Designing a minibinder against a DUF4783 domain-containing protein

The target, a DUF4783 domain-containing protein from an Ignavibacteria bacterium: MIRKSFYIILSFSIWIALCEVLYPQSFNPKGQLKDQKLTGDVPRVIFNKIEEGFSLRDINKFSNNISSQTYLSLPNGITGYYSATQVFYILQDFSRIYKPVSFRFLTVNERTDNPYASGYYRYESRGVRGTAQVYISLKLFGNSWKISQITIN

The starting binder, 90 residues long: DYYKRLYKELKKRVQRSYKEVKRKSKKGGGASKKLAQDFKPLLDMLDNFDDSSFNDDDDDDEEVSEEAVEQFLDLFRKRFRKYQAELAAQ

In silico complex, binder last:
């Protein structure tokens, strides 16, 4: 029987062929922060607050860490950029409908120019349990780390 | 190292595609600009994972877990399918 890794590689190859019509380029020039004092929460603390906030269904746990222009991609169909206030209410409503059973990051990278974490969001919606994958990244806004992207699939 | 090579090739192809989408968005209208803006998060996701998983400057030479690679690939594939569906609806 072919290993699971082989099927992942084949799926990736199919996606590569489909993407040949599009030609993206990375815009991530690594800029050094010069003469800046970082304020607010460090990335690890932000990710811990996110885990706590989703687990307890209390978006206030990390609402101060939401950037003014945050990218959302949620399984309820919401996709795009939203203000911090919009994100707060969108996530509050999302967690009310997709009730968290457990939320945990499996991978946390806090030592890059764009720290990120990924993991699983296990939920119950209308009495049916499901599992979604989570990816959350941070970006430096002025002197403070803020959430720049939340993708839940 | 097989996964590392595949990631680097994917990254290059996705980066080239984003450049073209961005260039077309400057010439097109608001719809083309939105598509380029929505593609940027996909590229950022790929770049961030590649840097963390295959960073040669790290003091630790830890192997990339098959489970971590599988989780990321599945996550990226699902998100990219959503983008492609939105693109097709335009």
């Amino acid at each position: 029987m072919i290993r699971k890794s082989f099927y992942i590689i084949l799926s990736f190859s199919i996606w590569i062929a489909l993407c040949e019509v599009l030609y993206p380029q990375s815009f991530n020039p690594k800029g050094q922060l010069k003469d800046q004092k970082l304020t607010g929460d460090v990335p690890r603390v932000i990710f811990n607050k996110i885990e706590e906030g989703f687990s307890l269904r209390d978006i206030n746990k990390f609402s101060n860490n939401i950037s003014s222009q945050t990218y959302l991609s949620l399984p309820n169909g919401i996709t795009g950029y939203y203000s911090a206030t919009q994100v707060f209410y969108i996530l509050q409503d999302f967690s009310r409908i997709y009730k968290p059973v457990s939320f945990r990051f499996l991978t946390v990278n806090e030592r890059t120019d764009n720290p990120y974490a990924s993991g699983y969001y296990r939920y119950e919606s209308r009495g049916v349990r499901g599992t979604a994958q989570v990816y959350i990244s941070l970006k430096l806004f002025g002197n403070s780390w803020k959430i720049s992207q939340i993708t839940i699939n | 190292d097989y996964y590392k090579r595949l990631y680097k090739e994917l990254k290059k192809r996705v980066q080239r595609s984003y450049k073209e989408v961005k260039r077309k968005s400057k010439k097109g209208g608001g719809a083309s600009k939105k598509l380029a803006q929505d593609f940027k998060p996909l590229l950022d996701m790929l770049d961030n994972f590649d840097d963390s998983s295959f960073n040669d400057d790290d003091d630790d030479d830890e192997e990339v877990s098959e489970e971590a690679v599988e989780q990321f690939l599945d996550l990226f594939r699902k998100r990219f399918r959503k983008y492609q569906a939105e693109l097709a609806a335009q």

The site lay mostly on the target's strands and was rich in tyrosines, which offer both rings to pack against and hydroxyls for hydrogen bonding. From binder helix 2, Pro41 rested on target Tyr71 and Met45 on Tyr135 and Thr151, while Asn48 and Ser52 hydrogen-bonded to target Tyr135 and Tyr116, respectively. From helix 3, Leu75 lay against target Gln133, Val134 and Tyr135, flanked by hydrogen bonds from binder Gln71, Asp74, Arg79 and Lys82. All structures and binding effects here were predicted from modelled interfaces, not measured.

Trial 1 changed binder phenylalanine 76 to leucine and leucine 87 to methionine, which, according to the model, likely diminished binding. Neither helix 3 residue had held a steady target contact, yet the variant could not be placed with confidence. The contacts did not explain the loss, and the starting design stayed.

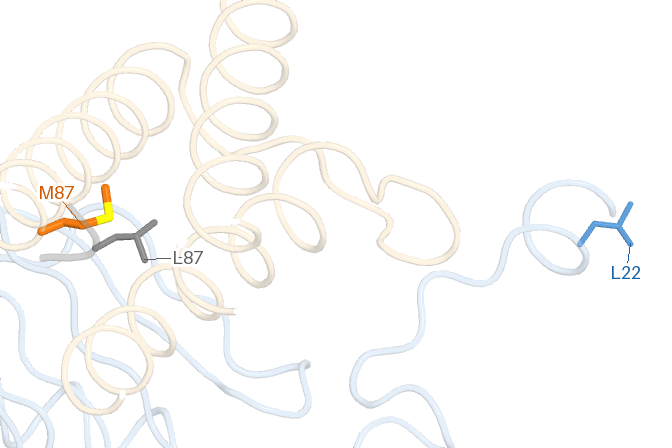
Leucine 87 to methionine near target Leu22, with the old side chain gray, the new one orange and the target blue. Only one of the repeated predictions is pictured each time, with dashes for its possible hydrogen bonds; a bond that most other predictions lack is treated as absent in the text.

In trial 2, serine 17 to lysine and tyrosine 18 to glutamate were predicted to weaken binding greatly. Both positions lay in helix 1, without lasting target contacts, and no reliable binding arrangement emerged. The new charges may have disturbed the binder's own fold, and both were discarded.

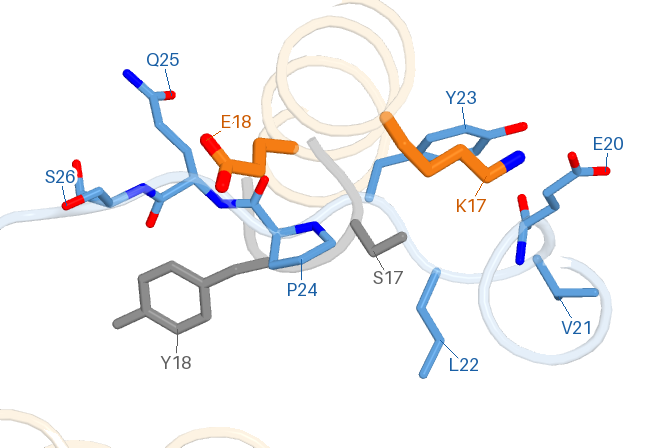
Serine 17 to lysine and tyrosine 18 to glutamate, overlaid on the earlier pose near target Glu20 through Ser26.

Trial 3 changed leucine 10 to alanine and lysine 19 to asparagine. The computed verdict was strongly destabilizing for binding, so neither was kept. These helix 1 residues had not consistently touched the target either, and the variant's placement was uncertain. Shortening a leucine can leave a cavity between helices, one possible indirect cause.

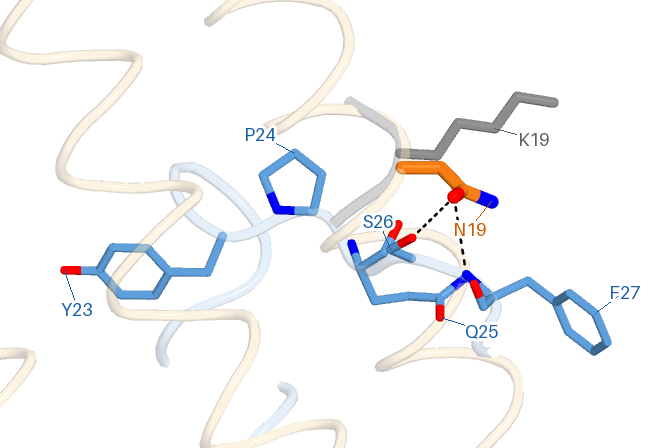
Lysine 19 to asparagine, with target Tyr23 through Phe27.

Given glutamine 15 to glutamate and tyrosine 18 to lysine, the trial 4 variant was expected to bind far less well than the starting design. No regular target contact was removed, but the model found no convincing complex. Binder Tyr18 had now been replaced with either charge in rejected variants, hinting that its ring supported the fold, although it was never changed alone.

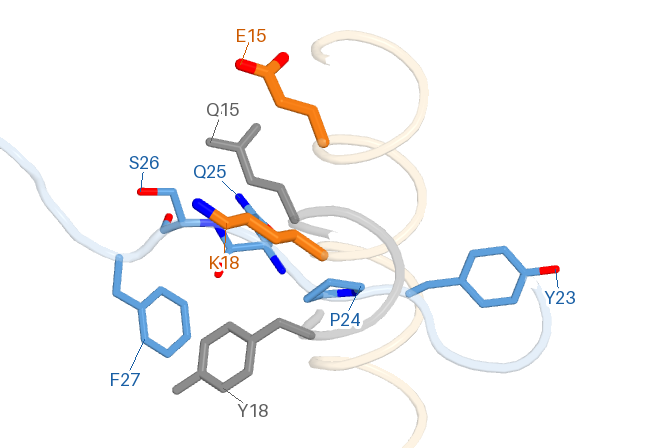
Glutamine 15 to glutamate and tyrosine 18 to lysine, overlaid on the earlier pose near target Tyr23 through Phe27.

With arginine 13 to glutamine and valine 14 to arginine in trial 5, predicted binding strength was far lower than for the starting design, which remained in place. Again, helix 1 positions without stable target contacts had changed and no dependable pose resulted. A long, charged arginine may have fitted poorly in the valine's space.

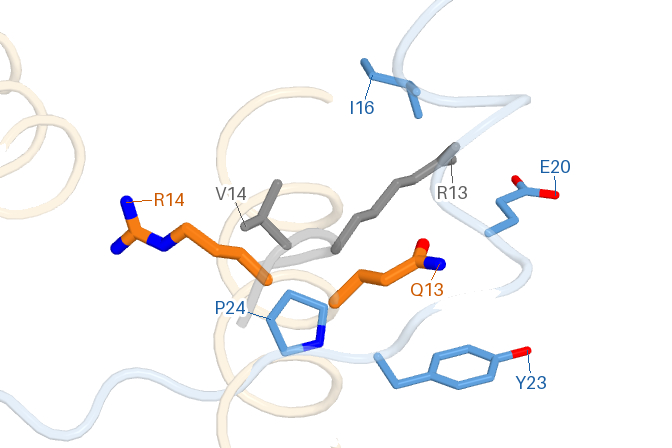
Arginine 13 to glutamine and valine 14 to arginine, overlaid on the earlier pose near target Ile16, Glu20, Tyr23 and Pro24.

Trial 6 combined leucine 43 to asparagine, methionine 45 to leucine, aspartate 47 to asparagine and leucine 75 to serine. The model indicated that binding likely fell sharply, and the set was dropped. Of these binder residues, only Met45 and Leu75 had steadily engaged the target, both touching its Tyr135. The new contacts could not be established, but a small, polar serine would plausibly leave that ring less well covered.

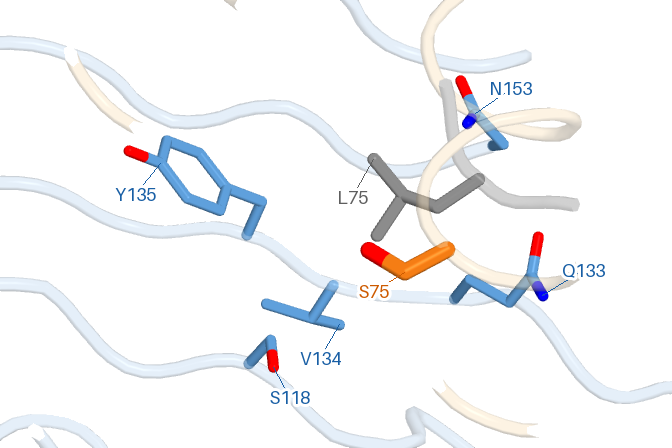
Leucine 75 to serine, overlaid on the earlier pose near target Gln133, Val134, Tyr135 and Asn153.

In trial 7, aspartate 47 to asparagine and glutamate 70 to serine were predicted to strengthen binding, giving a new best design so far. Neither position, in helices 2 and 3 respectively, held a target contact before or after. The binder shifted, however, and its Asp44 gained a salt bridge to target Lys139, while its Lys40 came near that same positive charge. Removing two negative charges may have helped indirectly, though their effects could not be separated.

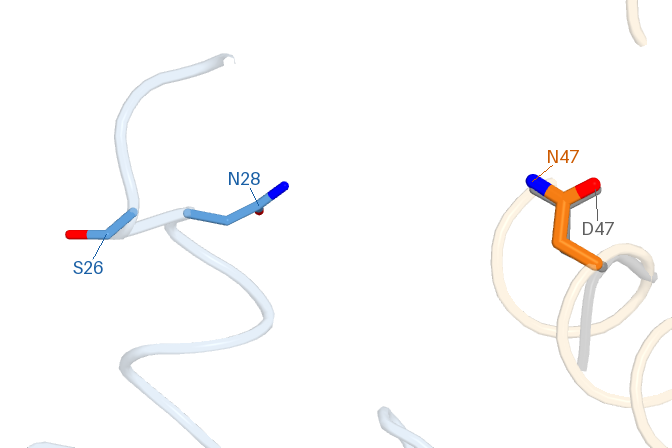
Aspartate 47 to asparagine, with target Ser26 and Asn28.

Trial 8 changed lysine 34 to isoleucine, glutamine 37 to asparagine, serine 52 to methionine and leucine 75 to glutamine. The set was computed to be strongly destabilizing for binding and was rejected. Binder Lys34 and Gln37 had only grazed target Thr79 and Tyr81, whereas Ser52 had hydrogen-bonded to target Tyr116. No trustworthy pose emerged, but losing that serine's hydroxyl or putting an amide in the leucine's packing site could each have been costly.

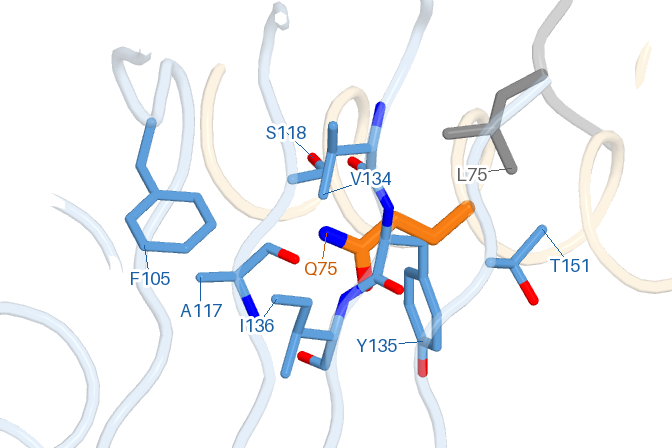
Leucine 75 to glutamine, overlaid on the earlier pose near target residues including Ser118, Val134, Tyr135 and Thr151.

Given leucine 75 to asparagine and lysine 82 to aspartate, trial 9 was expected to fall far short of the best design so far in binding, and was set aside. Binder Lys82 had merely brushed target Ser73, Leu74 and Thr79, so suspicion fell on another polar replacement for Leu75 against target Val134 and Tyr135. This remained an inference, since the variant's position was unresolved.

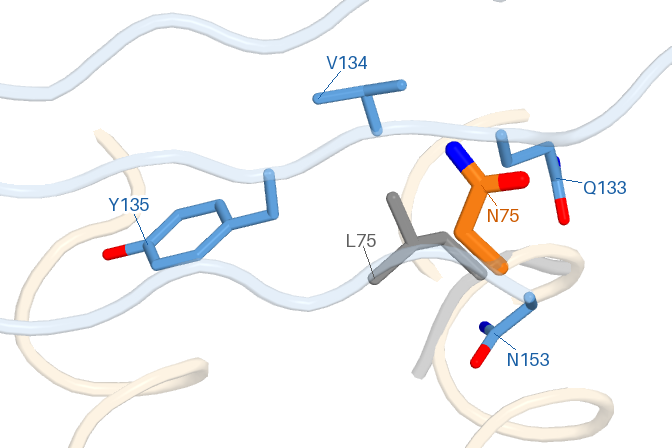
Leucine 75 to asparagine, overlaid on the earlier pose near target Gln133, Val134, Tyr135 and Asn153.

Trial 10 changed aspartate 38 to serine, serine 52 to threonine, glutamine 71 to phenylalanine and aspartate 74 to serine. Modelled binding was far weaker than for the best design so far, and none was retained. Binder Asp38 had leaned on target Tyr71, and the other three had made hydrogen bonds: Ser52 to target Tyr116, Gln71 to Ser118 and the Gly119 backbone, and Asp74 to Gln133. A rigid phenylalanine might have crowded its site, but without a credible pose the cause stayed open.

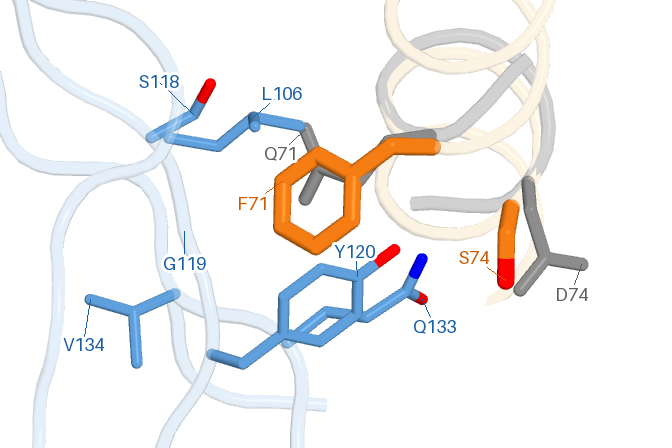
Glutamine 71 to phenylalanine and aspartate 74 to serine, overlaid on the earlier pose near target Leu106, Ser118, Tyr120 and Gln133.

Trial 11 changed aspartate 38 to asparagine and arginine 79 to glutamate, which by the model's account likely enhanced binding. Both were carried forward. Binder Asn38 kept the packing against target Tyr71. Binder Arg79 had hydrogen-bonded to target Tyr71 and Ser73; Glu79 bonded to Ser73 and Asn153 and still lay against Thr151. A carboxylate accepts hydrogen bonds from hydroxyls and amides, which may have suited this patch, although neither substitution was isolated. As the pose moved, binder Gln71 gained a hydrogen bond to target Gln133, while the salt bridge to target Lys139 and a bond from the binder's Pro41 backbone to target Gln149 disappeared.

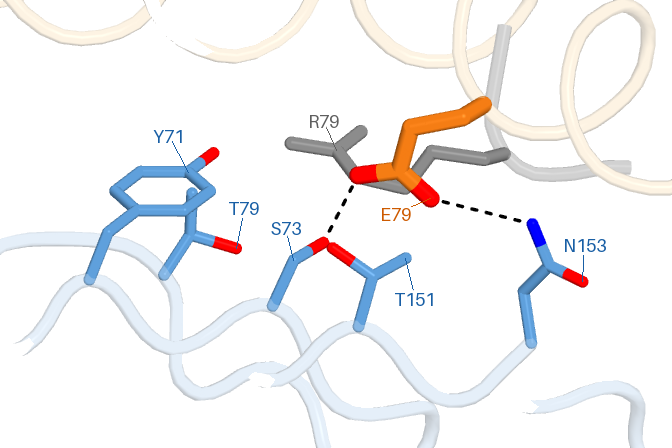
Arginine 79 to glutamate, with target Tyr71, Ser73, Thr79, Thr151 and Asn153.

In trial 12, tyrosine 7 to isoleucine, proline 41 to alanine, leucine 75 to methionine and tyrosine 83 to phenylalanine were predicted to strengthen binding, and all were kept. Binder Met75 preserved the leucine's packing against target Gln133, Val134 and Tyr135 and its backbone hydrogen bond to Asn153. Ala41 still met target Tyr71, and may have steadied helix 2, since proline lacks the backbone hydrogen that helices use for bonding. Binder Phe83 lightly touched target Tyr71, Ser73 and Thr79, while Ile7 made no lasting contact.

The binder also resettled. Its Asn38 gained a hydrogen bond to target Tyr71 and its Glu79 packed against Asn153, while its Met45, Gln71 and Phe72 lost packing with target Thr151, Ser118 and Tyr135, respectively. No single substitution could be credited.

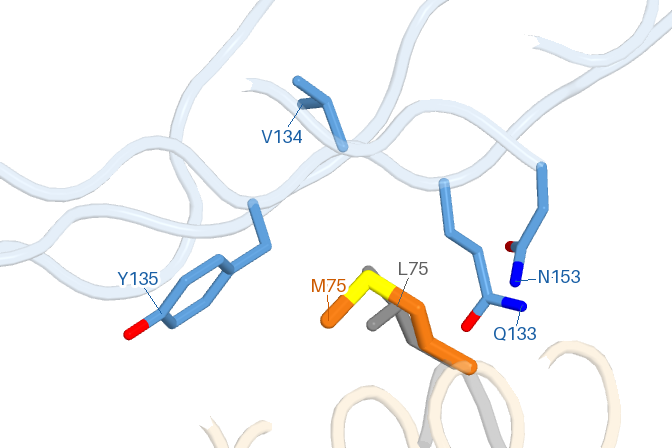
Leucine 75 to methionine, with target Gln133, Val134, Tyr135 and Asn153.

Trial 13 changed glutamate 62 to proline and glutamine 71 to leucine. The predicted verdict was roughly neutral for binding, so the best design so far stood. Position 62, in a loop, had no steady target partner in either form. Binder Leu71 gave up the hydrogen bond to target Ser118 but packed against Ser118, Gly119 and Gln133 as well as Leu106 and Tyr120, perhaps an even trade. Elsewhere, binder Met75 gained packing with target Thr151, and Glu79 lost its packing with Asn153.

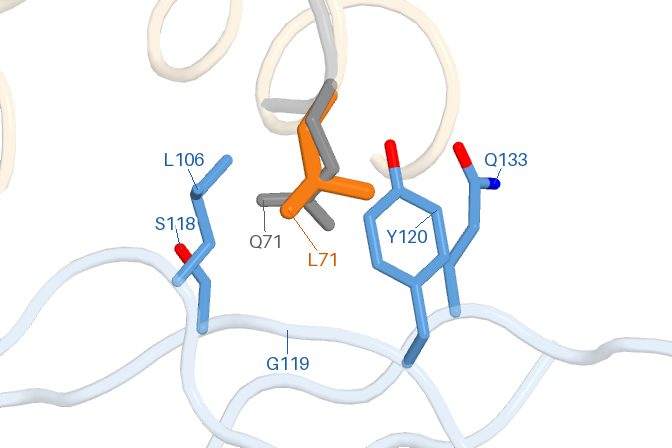
Glutamine 71 to leucine near target Leu106, Ser118, Gly119, Tyr120 and Gln133, with the old binder overlaid on the new pose.

Given lysine 34 to tyrosine and lysine 78 to serine, the trial 14 variant was expected to bind less well than the best design so far, and was not adopted. Binder Lys34 and Lys78 had rested against target Thr79 and Asn153, respectively, hydrogen-bonding to their backbones. The variant sat differently, and neither replacement held a contact. The lysines' long reach and terminal amines may have helped fix the binder's orientation.

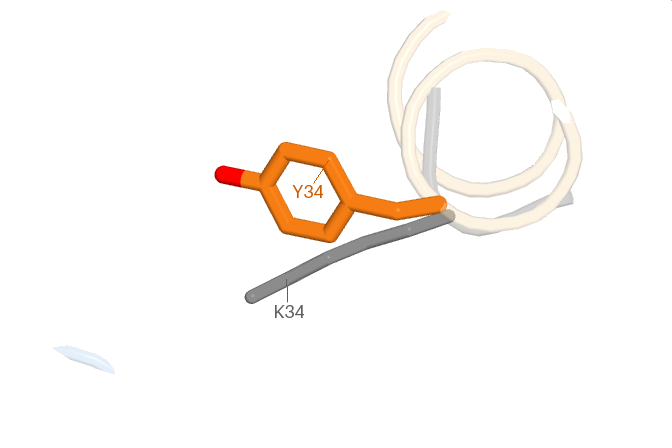
Lysine 34 to tyrosine, with the old binder overlaid on the new pose and no target residue near enough to draw.

With lysine 34 to glutamate and glutamate 67 to glutamine in trial 15, computed binding strength was far below that of the best design so far, and both were rejected. Binder Glu67 had lain against target Leu106, a contact that the similarly sized glutamine could plausibly keep. Glutamate at 34, however, could not donate lysine's hydrogen bond to the target's Thr79 backbone. That made it the likelier cause, though the model offered no firm pose to check.

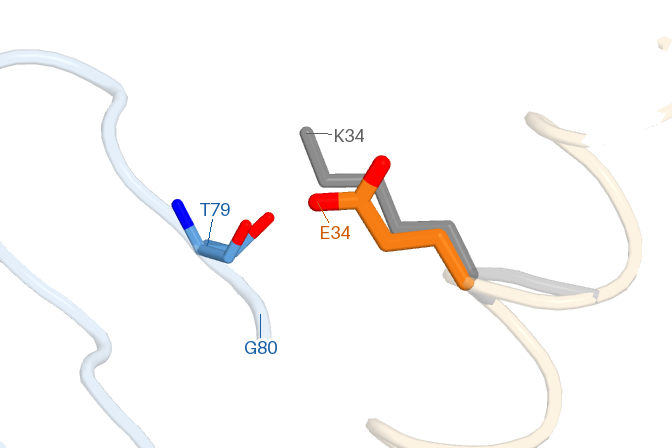
Lysine 34 to glutamate, overlaid on the earlier pose near target Thr79 and Gly80.

The best design overall came from trial 12 and included the substitutions from trials 7 and 11. It had a confidently modelled interface and was predicted to bind far better than the start.

Its sequence: DYYKRLIKELKKRVQRSYKEVKRKSKKGGGASKKLAQNFKALLDMLNNFDDSSFNDDDDDDEEVSEEAVSQFLDMFRKEFRKFQAELAAQ

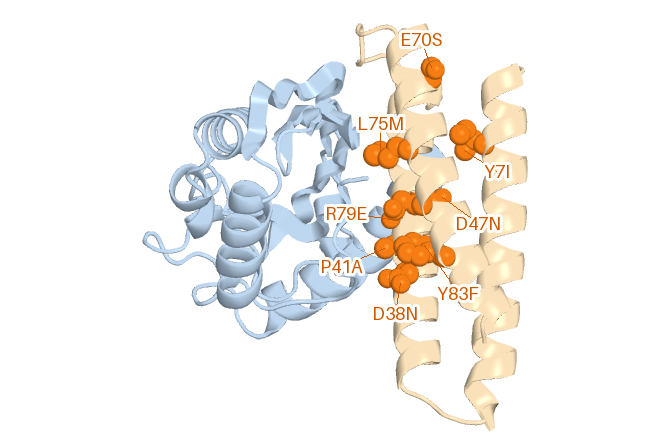
The final complex, with the target pale blue, the binder pale orange and side chains that differ from the start as orange spheres.

For this target, the predictions favored two helices combining nonpolar packing with hydrogen bonds. On binder helix 3, they favored a sizeable nonpolar residue at 75, methionine or leucine, against target Gln133, Val134 and Tyr135. Around it, they supported Lys78 reaching target Asn153, Glu79 bonding to Ser73 and Asn153, and Lys82 bonding to Ser73, with glutamine or leucine at 71 beside target Leu106 and Tyr120. On helix 2, the preferred design set Lys34 against target Thr79, the compact Asn38 and Ala41 against target Tyr71, and Met45 with the polar Asn48 and Ser52 along target Tyr135 and Tyr116.

The predictions disfavored polar residues at binder position 75, replacing Lys34, and drastic changes at Leu10, Val14 or Tyr18, even though those last three held no steady target contact. Because every trial combined substitutions, each of these preferences remained an inference.